# A nanobody against a TfoX N-terminal domain protein

This site posed a mixed chemical problem: greasy, flexible methionines lay among positively charged lysines and arginines, so a binder had to cover nonpolar surface while accommodating charge. The target was a TfoX N-terminal domain-containing protein from Pseudomonadota.

Target sequence: MAYDEELSDRLQVELEGIMGISEKRMMGGLCFFLDGNMLAGAHRIKSEEPRFMFRVGKDNEAEALGREGAEIVELGGRRMGGLVFVAAEVCDQVALREWISLSMSFVAGLPAKELKG

Starting nanobody: QLQLQESGPGLVKPSETLSLTCTVSGGSVSEAYFAWGWIRQPPGKGLEWIGHIDSERDTNYNPSLENRVTISVDTSKNQFSLKLSSVTAADTAVYYCARLVDFDFDPPIILVRGQGTLVTVSS

This is the structural model for those sequences.
Amino acid sequence: MAYDEELSDRLQVELEGIMGISEKRMMGGLCFFLDGNMLAGAHRIKSEEPRFMFRVGKDNEAEALGREGAEIVELGGRRMGGLVFVAAEVCDQVALREWISLSMSFVAGLPAKELKG
Amino acid sequence: QLQLQESGPGLVKPSETLSLTCTVSGGSVSEAYFAWGWIRQPPGKGLEWIGHIDSERDTNYNPSLENRVTISVDTSKNQFSLKLSSVTAADTAVYYCARLVDFDFDPPIILVRGQGTLVTVSS
Repeated sequence: MAYDEELSDRLQVELEGIMGISEKRMMGGLCFFLDGNMLAGAHRIKSEEPRFMFRVGKDNEAEALGREGAEIVELGGRRMGGLVFVAAEVCDQVALREWISLSMSFVAGLPAKELKG
Repeated sequence: QLQLQESGPGLVKPSETLSLTCTVSGGSVSEAYFAWGWIRQPPGKGLEWIGHIDSERDTNYNPSLENRVTISVDTSKNQFSLKLSSVTAADTAVYYCARLVDFDFDPPIILVRGQGTLVTVSS
């Protein structure tokens, strides 16, 4: 199962009440957007390793990779700059809030855009 | 190693439906994080994204084509397909199938693309 309800619920709780948040099931998970820009997601590549995804931006990669359980997203051999997976097993509520804060520091500065479709 | 191969008729009559199939080898159409889609290049023009389907079976189509496009997956054959209805000469193009990543970036990121197949719409 690519979708993980537990991780999705954790993100949803932390993002509750923030203006401009929307969500969409895509790419094997549930993704959250701030004013049309992807912010975070809850993903499961395989049934055995659920992960969060955060869009931190290229300038924040060094900060992100210094945190436990983070790695740059790489799909099909292609590195996705500014996008990190974080192992759910090391991401407690405090860590989750800190990851959301890092992602917000980048995404909130982006121009708002219309969601596709 | 992942490979994509387009198949289908190279000639389609106006007003009929263009139908193409992409056979995937070295990977699975059901794998998370990937979408499977179609791109075309009309003669003398740039690439145009047609649409794609993801592991949750959600489709995303180019708005200019969405009323005429259907993309579907056959997991038992490890294939995905394109149907484009009511074709005209403007639909003559080289059609490519592709493995994509789309976290709502614009445009989607192409990871692997097939060799392409020319489809001519002609009487």

All structures and binding effects were computed rather than measured. Numbering ran sequentially along each chain, not by an antibody scheme, and every swap was in the binder.

## CDR3 and the neighbouring loops

Phe34Trp + Asp104Gly versus the starting design: predicted worse. Binder Phe34 had rested against target Leu75 and Gly76, while Asp104 met target Phe33 and hydrogen-bonded through its backbone to Lys113. The candidate could not be placed reliably, leaving the loss unexplained.

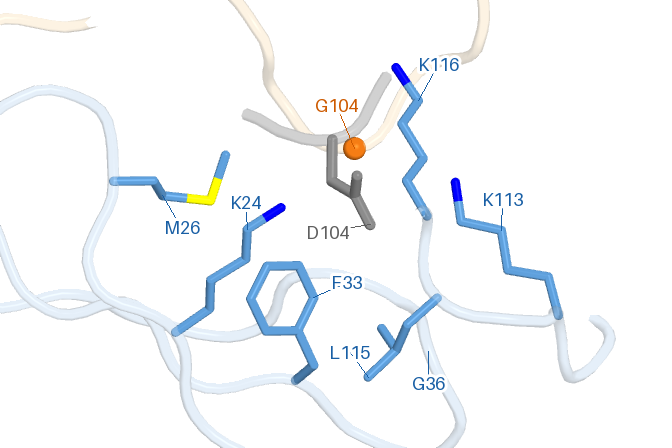
Asp104Gly laid onto the earlier pose, with the old side chain gray, the new residue orange and target residues, including Phe33 and Lys113, blue. Here and below, any dashes link polar atoms that lie close in one sampled model; the description keeps to bonds found in a majority of the models.

The Glu56Arg + Leu111Gln variant's predicted affinity for the target decreased. Binder Glu56 had formed a salt bridge with target Arg25, and Leu111 had lain against target Arg78. No dependable pose emerged. Repulsion between arginines was plausible, but so was a cost from making position 111 polar.

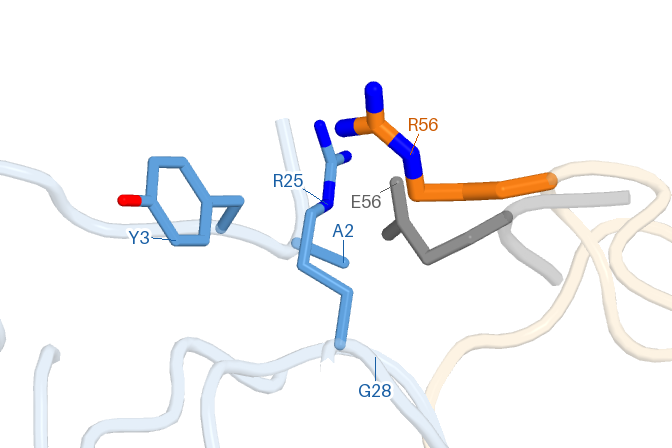
Glu56Arg laid onto the earlier pose, near target Arg25 and Gly28.

The computed outcome of Leu100Ile + Asp104Gly for target engagement was an improvement, making it the running best. Position 100 only grazed target Met27, before and after. Binder Gly104 gave up target Phe33 but kept the backbone bond to Lys113. Binder Phe103 gained target Cys31 and Met38, and binder Tyr33 gained target Met53, while Ile109 left target Arg78. Glycine's flexibility may have let CDR3 settle, although neither swap was isolated. Its presence here also cast suspicion on Trp34 in the first candidate.

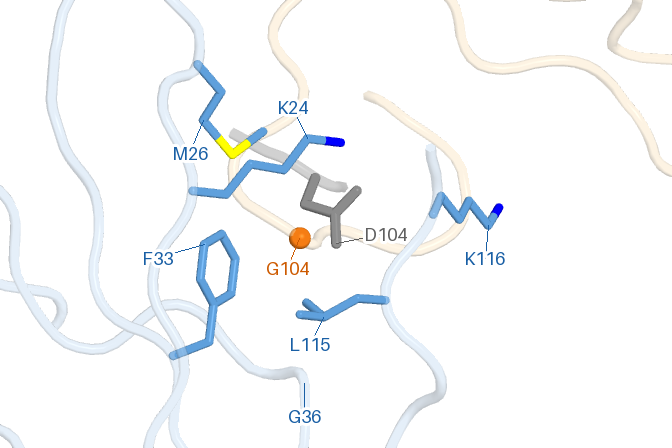
Asp104Gly near target Lys24, Met26 and Phe33.

## CDR1 and CDR2 around target Met27

Ala35Phe versus the running best: predicted better, and carried forward. Alanine had reached only target Met27, whereas the ring reached Met26 as well. Aromatic rings pair well with methionine's polarizable sulfur, which probably helped. Binder Tyr33 lost its backbone bond to target Met27 and its contact with Met53, but picked up target Glu48 and Arg51.

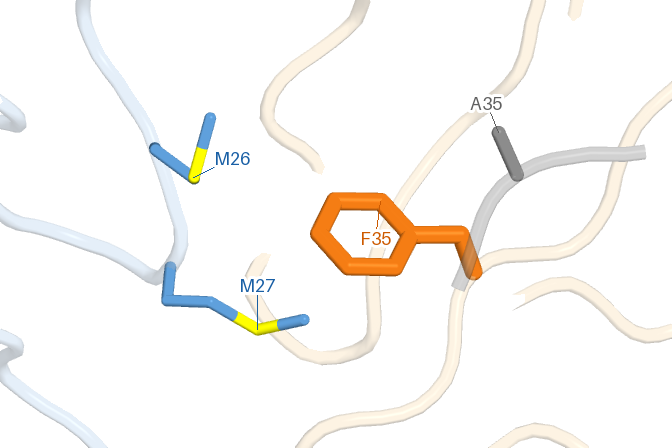
Ala35Phe beside target Met26 and Met27.

The Glu56Asp + Arg57Gly variant's predicted affinity increased, and both swaps were kept. Binder Glu56 had by then lain against target Met27, Gly28 and Ile45. In a shifted pose, the shorter Asp56 met target Arg25 and Met26 and hydrogen-bonded to the Gly28 backbone. Binder Asp58 gained a salt bridge with target Lys24, and binder Tyr33 recovered its backbone bond to target Met27. Position 57 made no lasting contact in either form, so any contribution from glycine was presumably indirect.

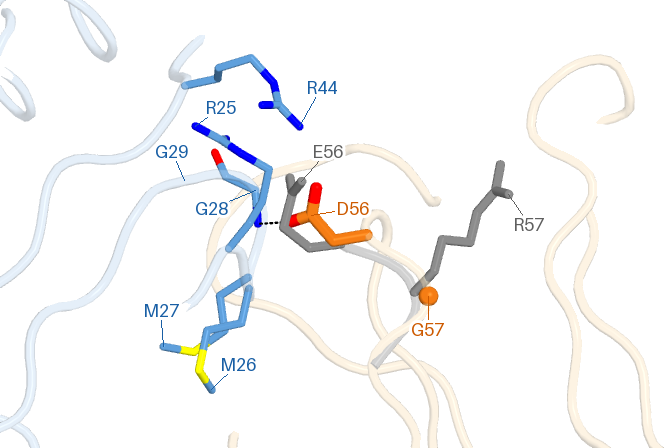
Glu56Asp + Arg57Gly near target Arg25, Met26 and Gly28, with the old binder laid onto the new pose.

## The aromatic side chains and the nonpolar patch

For Phe103Ile, the modelled outcome was a loss of engagement. The binder's ring had spanned target Met27, Met38, Met53, Leu75, Met80 and Leu83, and isoleucine retained only Leu83. Hydrophobicity alone seemed insufficient, since the shorter, branched side chain lacked the ring's reach and flat face.

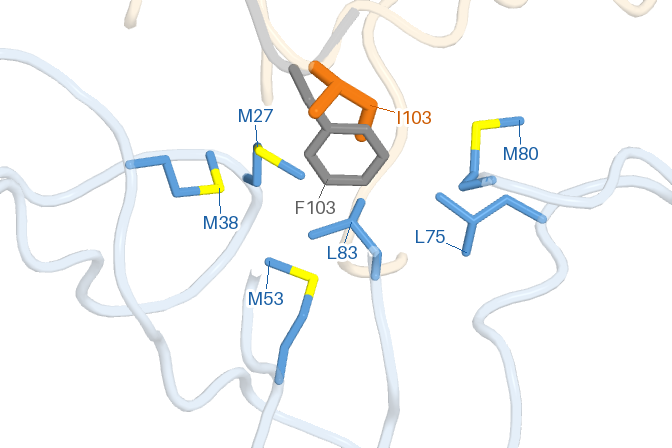
Phe103Ile among target Met27, Met38, Met53, Leu75, Met80 and Leu83.

Phe35Ala + Ile109Pro versus the running best: predicted far worse. Binder Phe35 had covered target Met27, and Ile109 had leaned on target Arg78 and Met80. The candidate had no trustworthy placement. It undid a favorable swap, and proline may also have distorted CDR3, but the costs could not be separated.

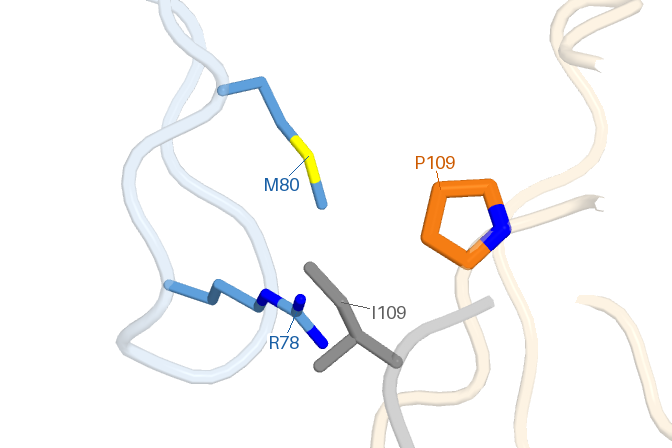
Ile109Pro with target Arg78 and Met80.

The Ala32Ser + Phe35Ala variant's predicted affinity fell sharply. Binder Ala32 had only brushed the target, while serine contacted target Ile45. Ala35 still touched target Met27, but binder Asp56 lost target Met26 and binder Phe103 lost target Met38 and Met80. The ring at 35 may therefore have braced neighbouring loops, though serine could have shared the blame.

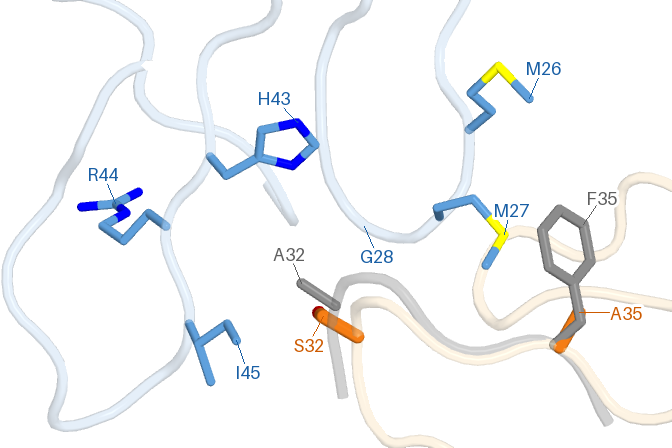
Ala32Ser + Phe35Ala near target Met26, Met27 and Ile45.

The computed outcome of Asp54Ile + Phe105Asp was a large loss of engagement. Binder Asp54 had hydrogen-bonded to the backbone of target Met27, and Phe105 had rested on target Arg55 and Leu83. Without a credible new pose, only chemistry suggested reasons: isoleucine's side chain could not make that bond, and aspartate was a poor partner for leucine.

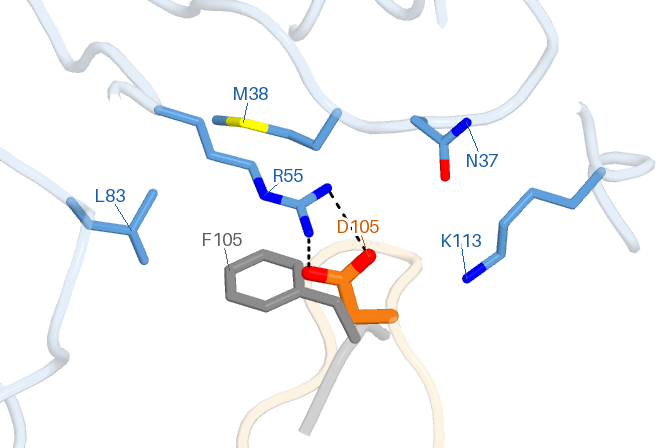
Phe105Asp near target Met38, Arg55 and Leu83.

Tyr33Arg + Ile109Phe versus the running best: predicted far worse. Binder Tyr33 had lain against target His43, Leu75 and Phe85, and Ile109 against target Arg78 and Met80. The new arrangement was uncertain. Arginine may have been unwelcome on an already basic surface, or phenylalanine too bulky at 109.

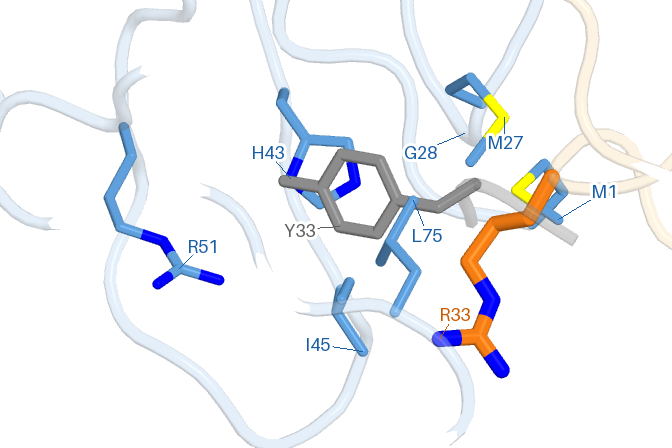
Tyr33Arg near target His43, Arg51 and Leu75.

## CDR2 along target Lys24 to Gly28

The Asp56Phe variant's predicted affinity decreased. The ring touched target Arg25, Met26 and Gly28 and extended to Met1, Ala2 and Tyr3, but the hydrogen bond to Gly28 disappeared. Binder Asp58 also switched its salt bridge from target Lys24 to Arg25. Touching more of the target apparently did not repay the disturbed polar contacts.

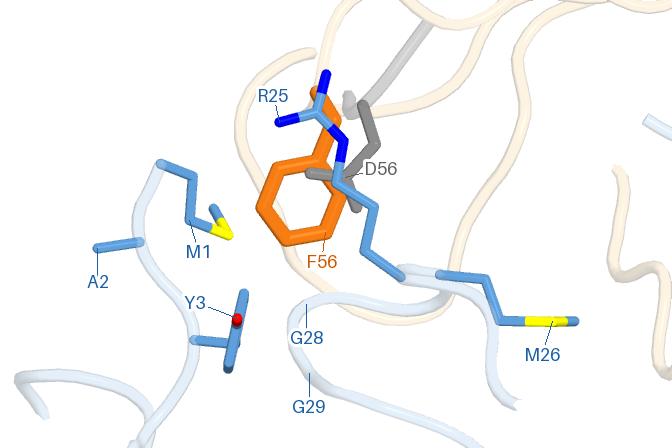
Asp56Phe with target Met1, Tyr3, Arg25 and Gly28.

For Asp56Glu, the computed outcome was weaker engagement. The pose shifted, and glutamate returned to target Met27, Gly28 and Ile45 without aspartate's hydrogen bond. The binder's Tyr33 backbone bond and Asp58 salt bridge were lost too. Because Gly57 stayed, this reversal isolated aspartate's advantage: with charge unchanged, one extra methylene was enough to matter.

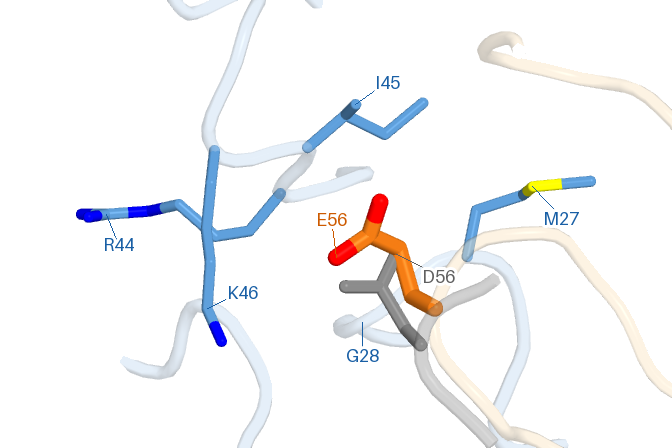
Asp56Glu near target Met27, Gly28 and Ile45, with the old binder laid onto the new pose.

Asp56Pro versus the running best: predicted worse. The binder shifted, and proline met only target Met27, giving up Arg25, Met26 and the Gly28 bond. The same links from binder Tyr33 and Asp58 vanished. A compact residue without a polar tip seemed unable to hold CDR2 in place.

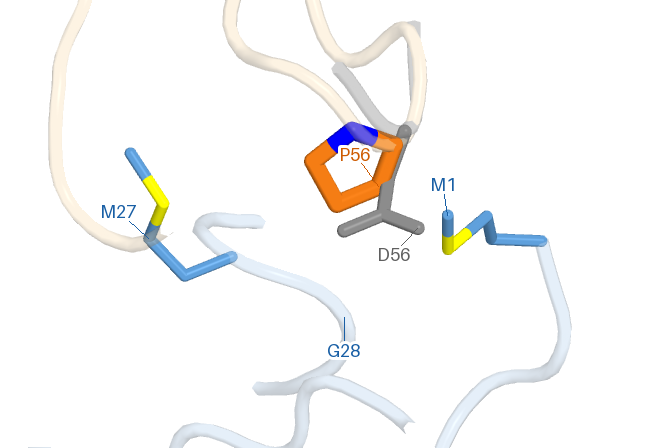
Asp56Pro near target Met27 and Gly28, with the old binder laid onto the new pose.

The Asp56Glu + Phe105Tyr variant's modelled affinity decreased. Binder Glu56 again sat by target Ile45 in a shifted pose, with the same polar links missing. Tyr105 kept target Arg55 and traded Leu83 for a hydrogen bond to the target's Gly81 backbone. Glutamate alone could have accounted for the decline, so tyrosine's own effect remained unclear.

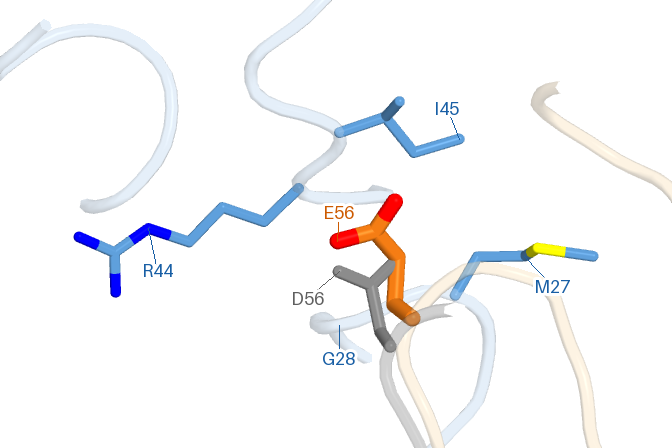
Asp56Glu near target Met27, Arg44 and Ile45, with the old binder laid onto the new pose.

## Partners of target Met27

The predicted outcome of Tyr33Asn + Asp102Ile was a large loss of engagement. Binder Tyr33 had paired backbones with target Met27 while contacting His43, Leu75 and Phe85, whereas binder Asp102 had merely skimmed Met27. No reliable pose was found. Both candidates lacking Tyr33 fared badly, suggesting that its ring mattered, but each carried a second swap.

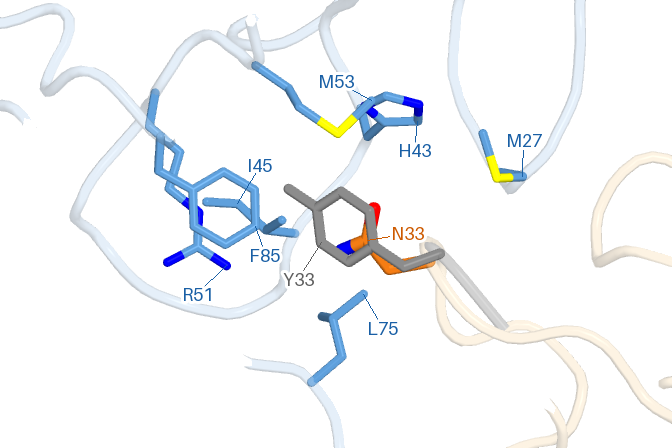
Tyr33Asn laid onto the earlier pose, near target His43, Leu75 and Phe85.

Asp54Phe + Phe103Ile versus the running best: predicted far worse. Binder Phe54 touched target Met27 and Gly28 without aspartate's hydrogen bond, and Ile103 reached only target Met27 and Leu83. Binder Asp56 also lost its bond to target Gly28. The drop exceeded that of Phe103Ile alone, pointing to an added cost at 54.

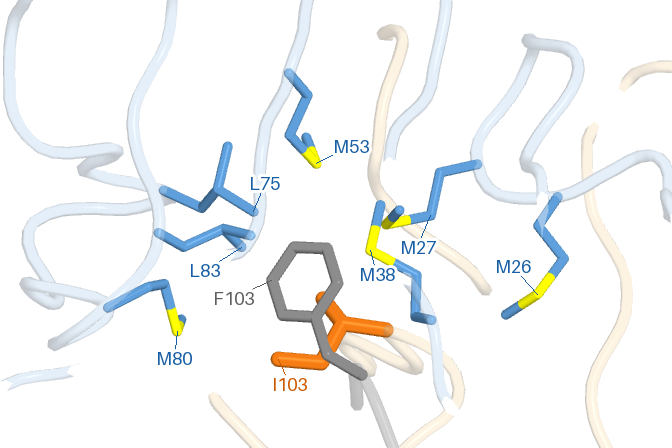
Phe103Ile among target Met27, Met38, Met53 and Leu83.

The Asp54Tyr + Asp102Asn variant's predicted affinity decreased. Binder Tyr54 preserved a hydrogen bond to the target's Met27 backbone, and position 102 stayed at the fringe. However, binder Tyr33 and Asp56 lost their bonds to target Met27 and Gly28, respectively. A bulky residue at 54 may have displaced its neighbours, although the swap at 102 could not be excluded as a cause.

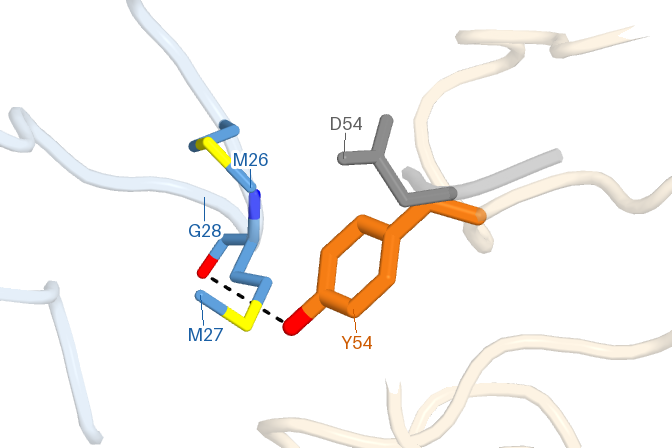
Asp54Tyr beside target Met26, Met27 and Gly28.

## The whole interface

The overall best carried Ala35Phe + Glu56Asp + Arg57Gly + Leu100Ile + Asp104Gly. It was predicted to bind far better than the start, with moderate confidence in the modelled interface.

Final nanobody: QLQLQESGPGLVKPSETLSLTCTVSGGSVSEAYFFWGWIRQPPGKGLEWIGHIDSDGDTNYNPSLENRVTISVDTSKNQFSLKLSSVTAADTAVYYCARIVDFGFDPPIILVRGQGTLVTVSS

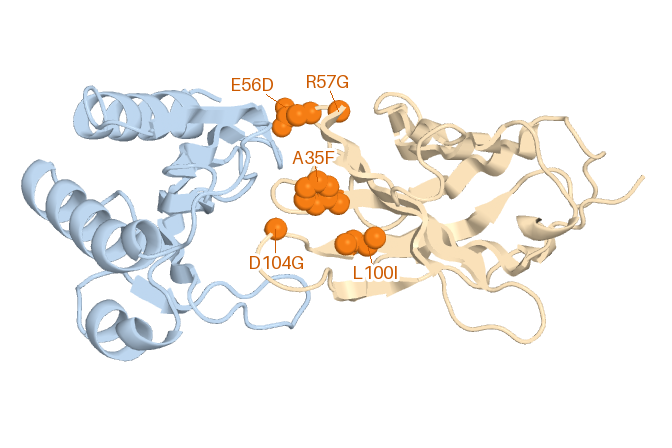
The final complex, with the target pale blue, the binder pale orange and side chains that differ from the start as orange spheres.

The predictions favored aromatic side chains over the target's nonpolar surface. Single swaps supported binder Phe103 in the methionine cluster and Phe35 against target Met27. Paired swaps gave less direct support to binder Tyr33 and Phe105, and to aliphatic Ile109 and Leu111 by target Arg78. Glycine sufficed at binder position 104, where the backbone supplied the hydrogen bond.

Along target Lys24 to Gly28, the predictions favored short acidic side chains: binder Asp54 and Asp56 bonded to the target backbone, and Asp58, never itself swapped, paired with target Lys24. The changes to avoid were replacing the rings with smaller or charged residues, putting bulky or greasy residues at 54, and lengthening Asp56 or removing its carboxylate, even when the replacement touched more of the target.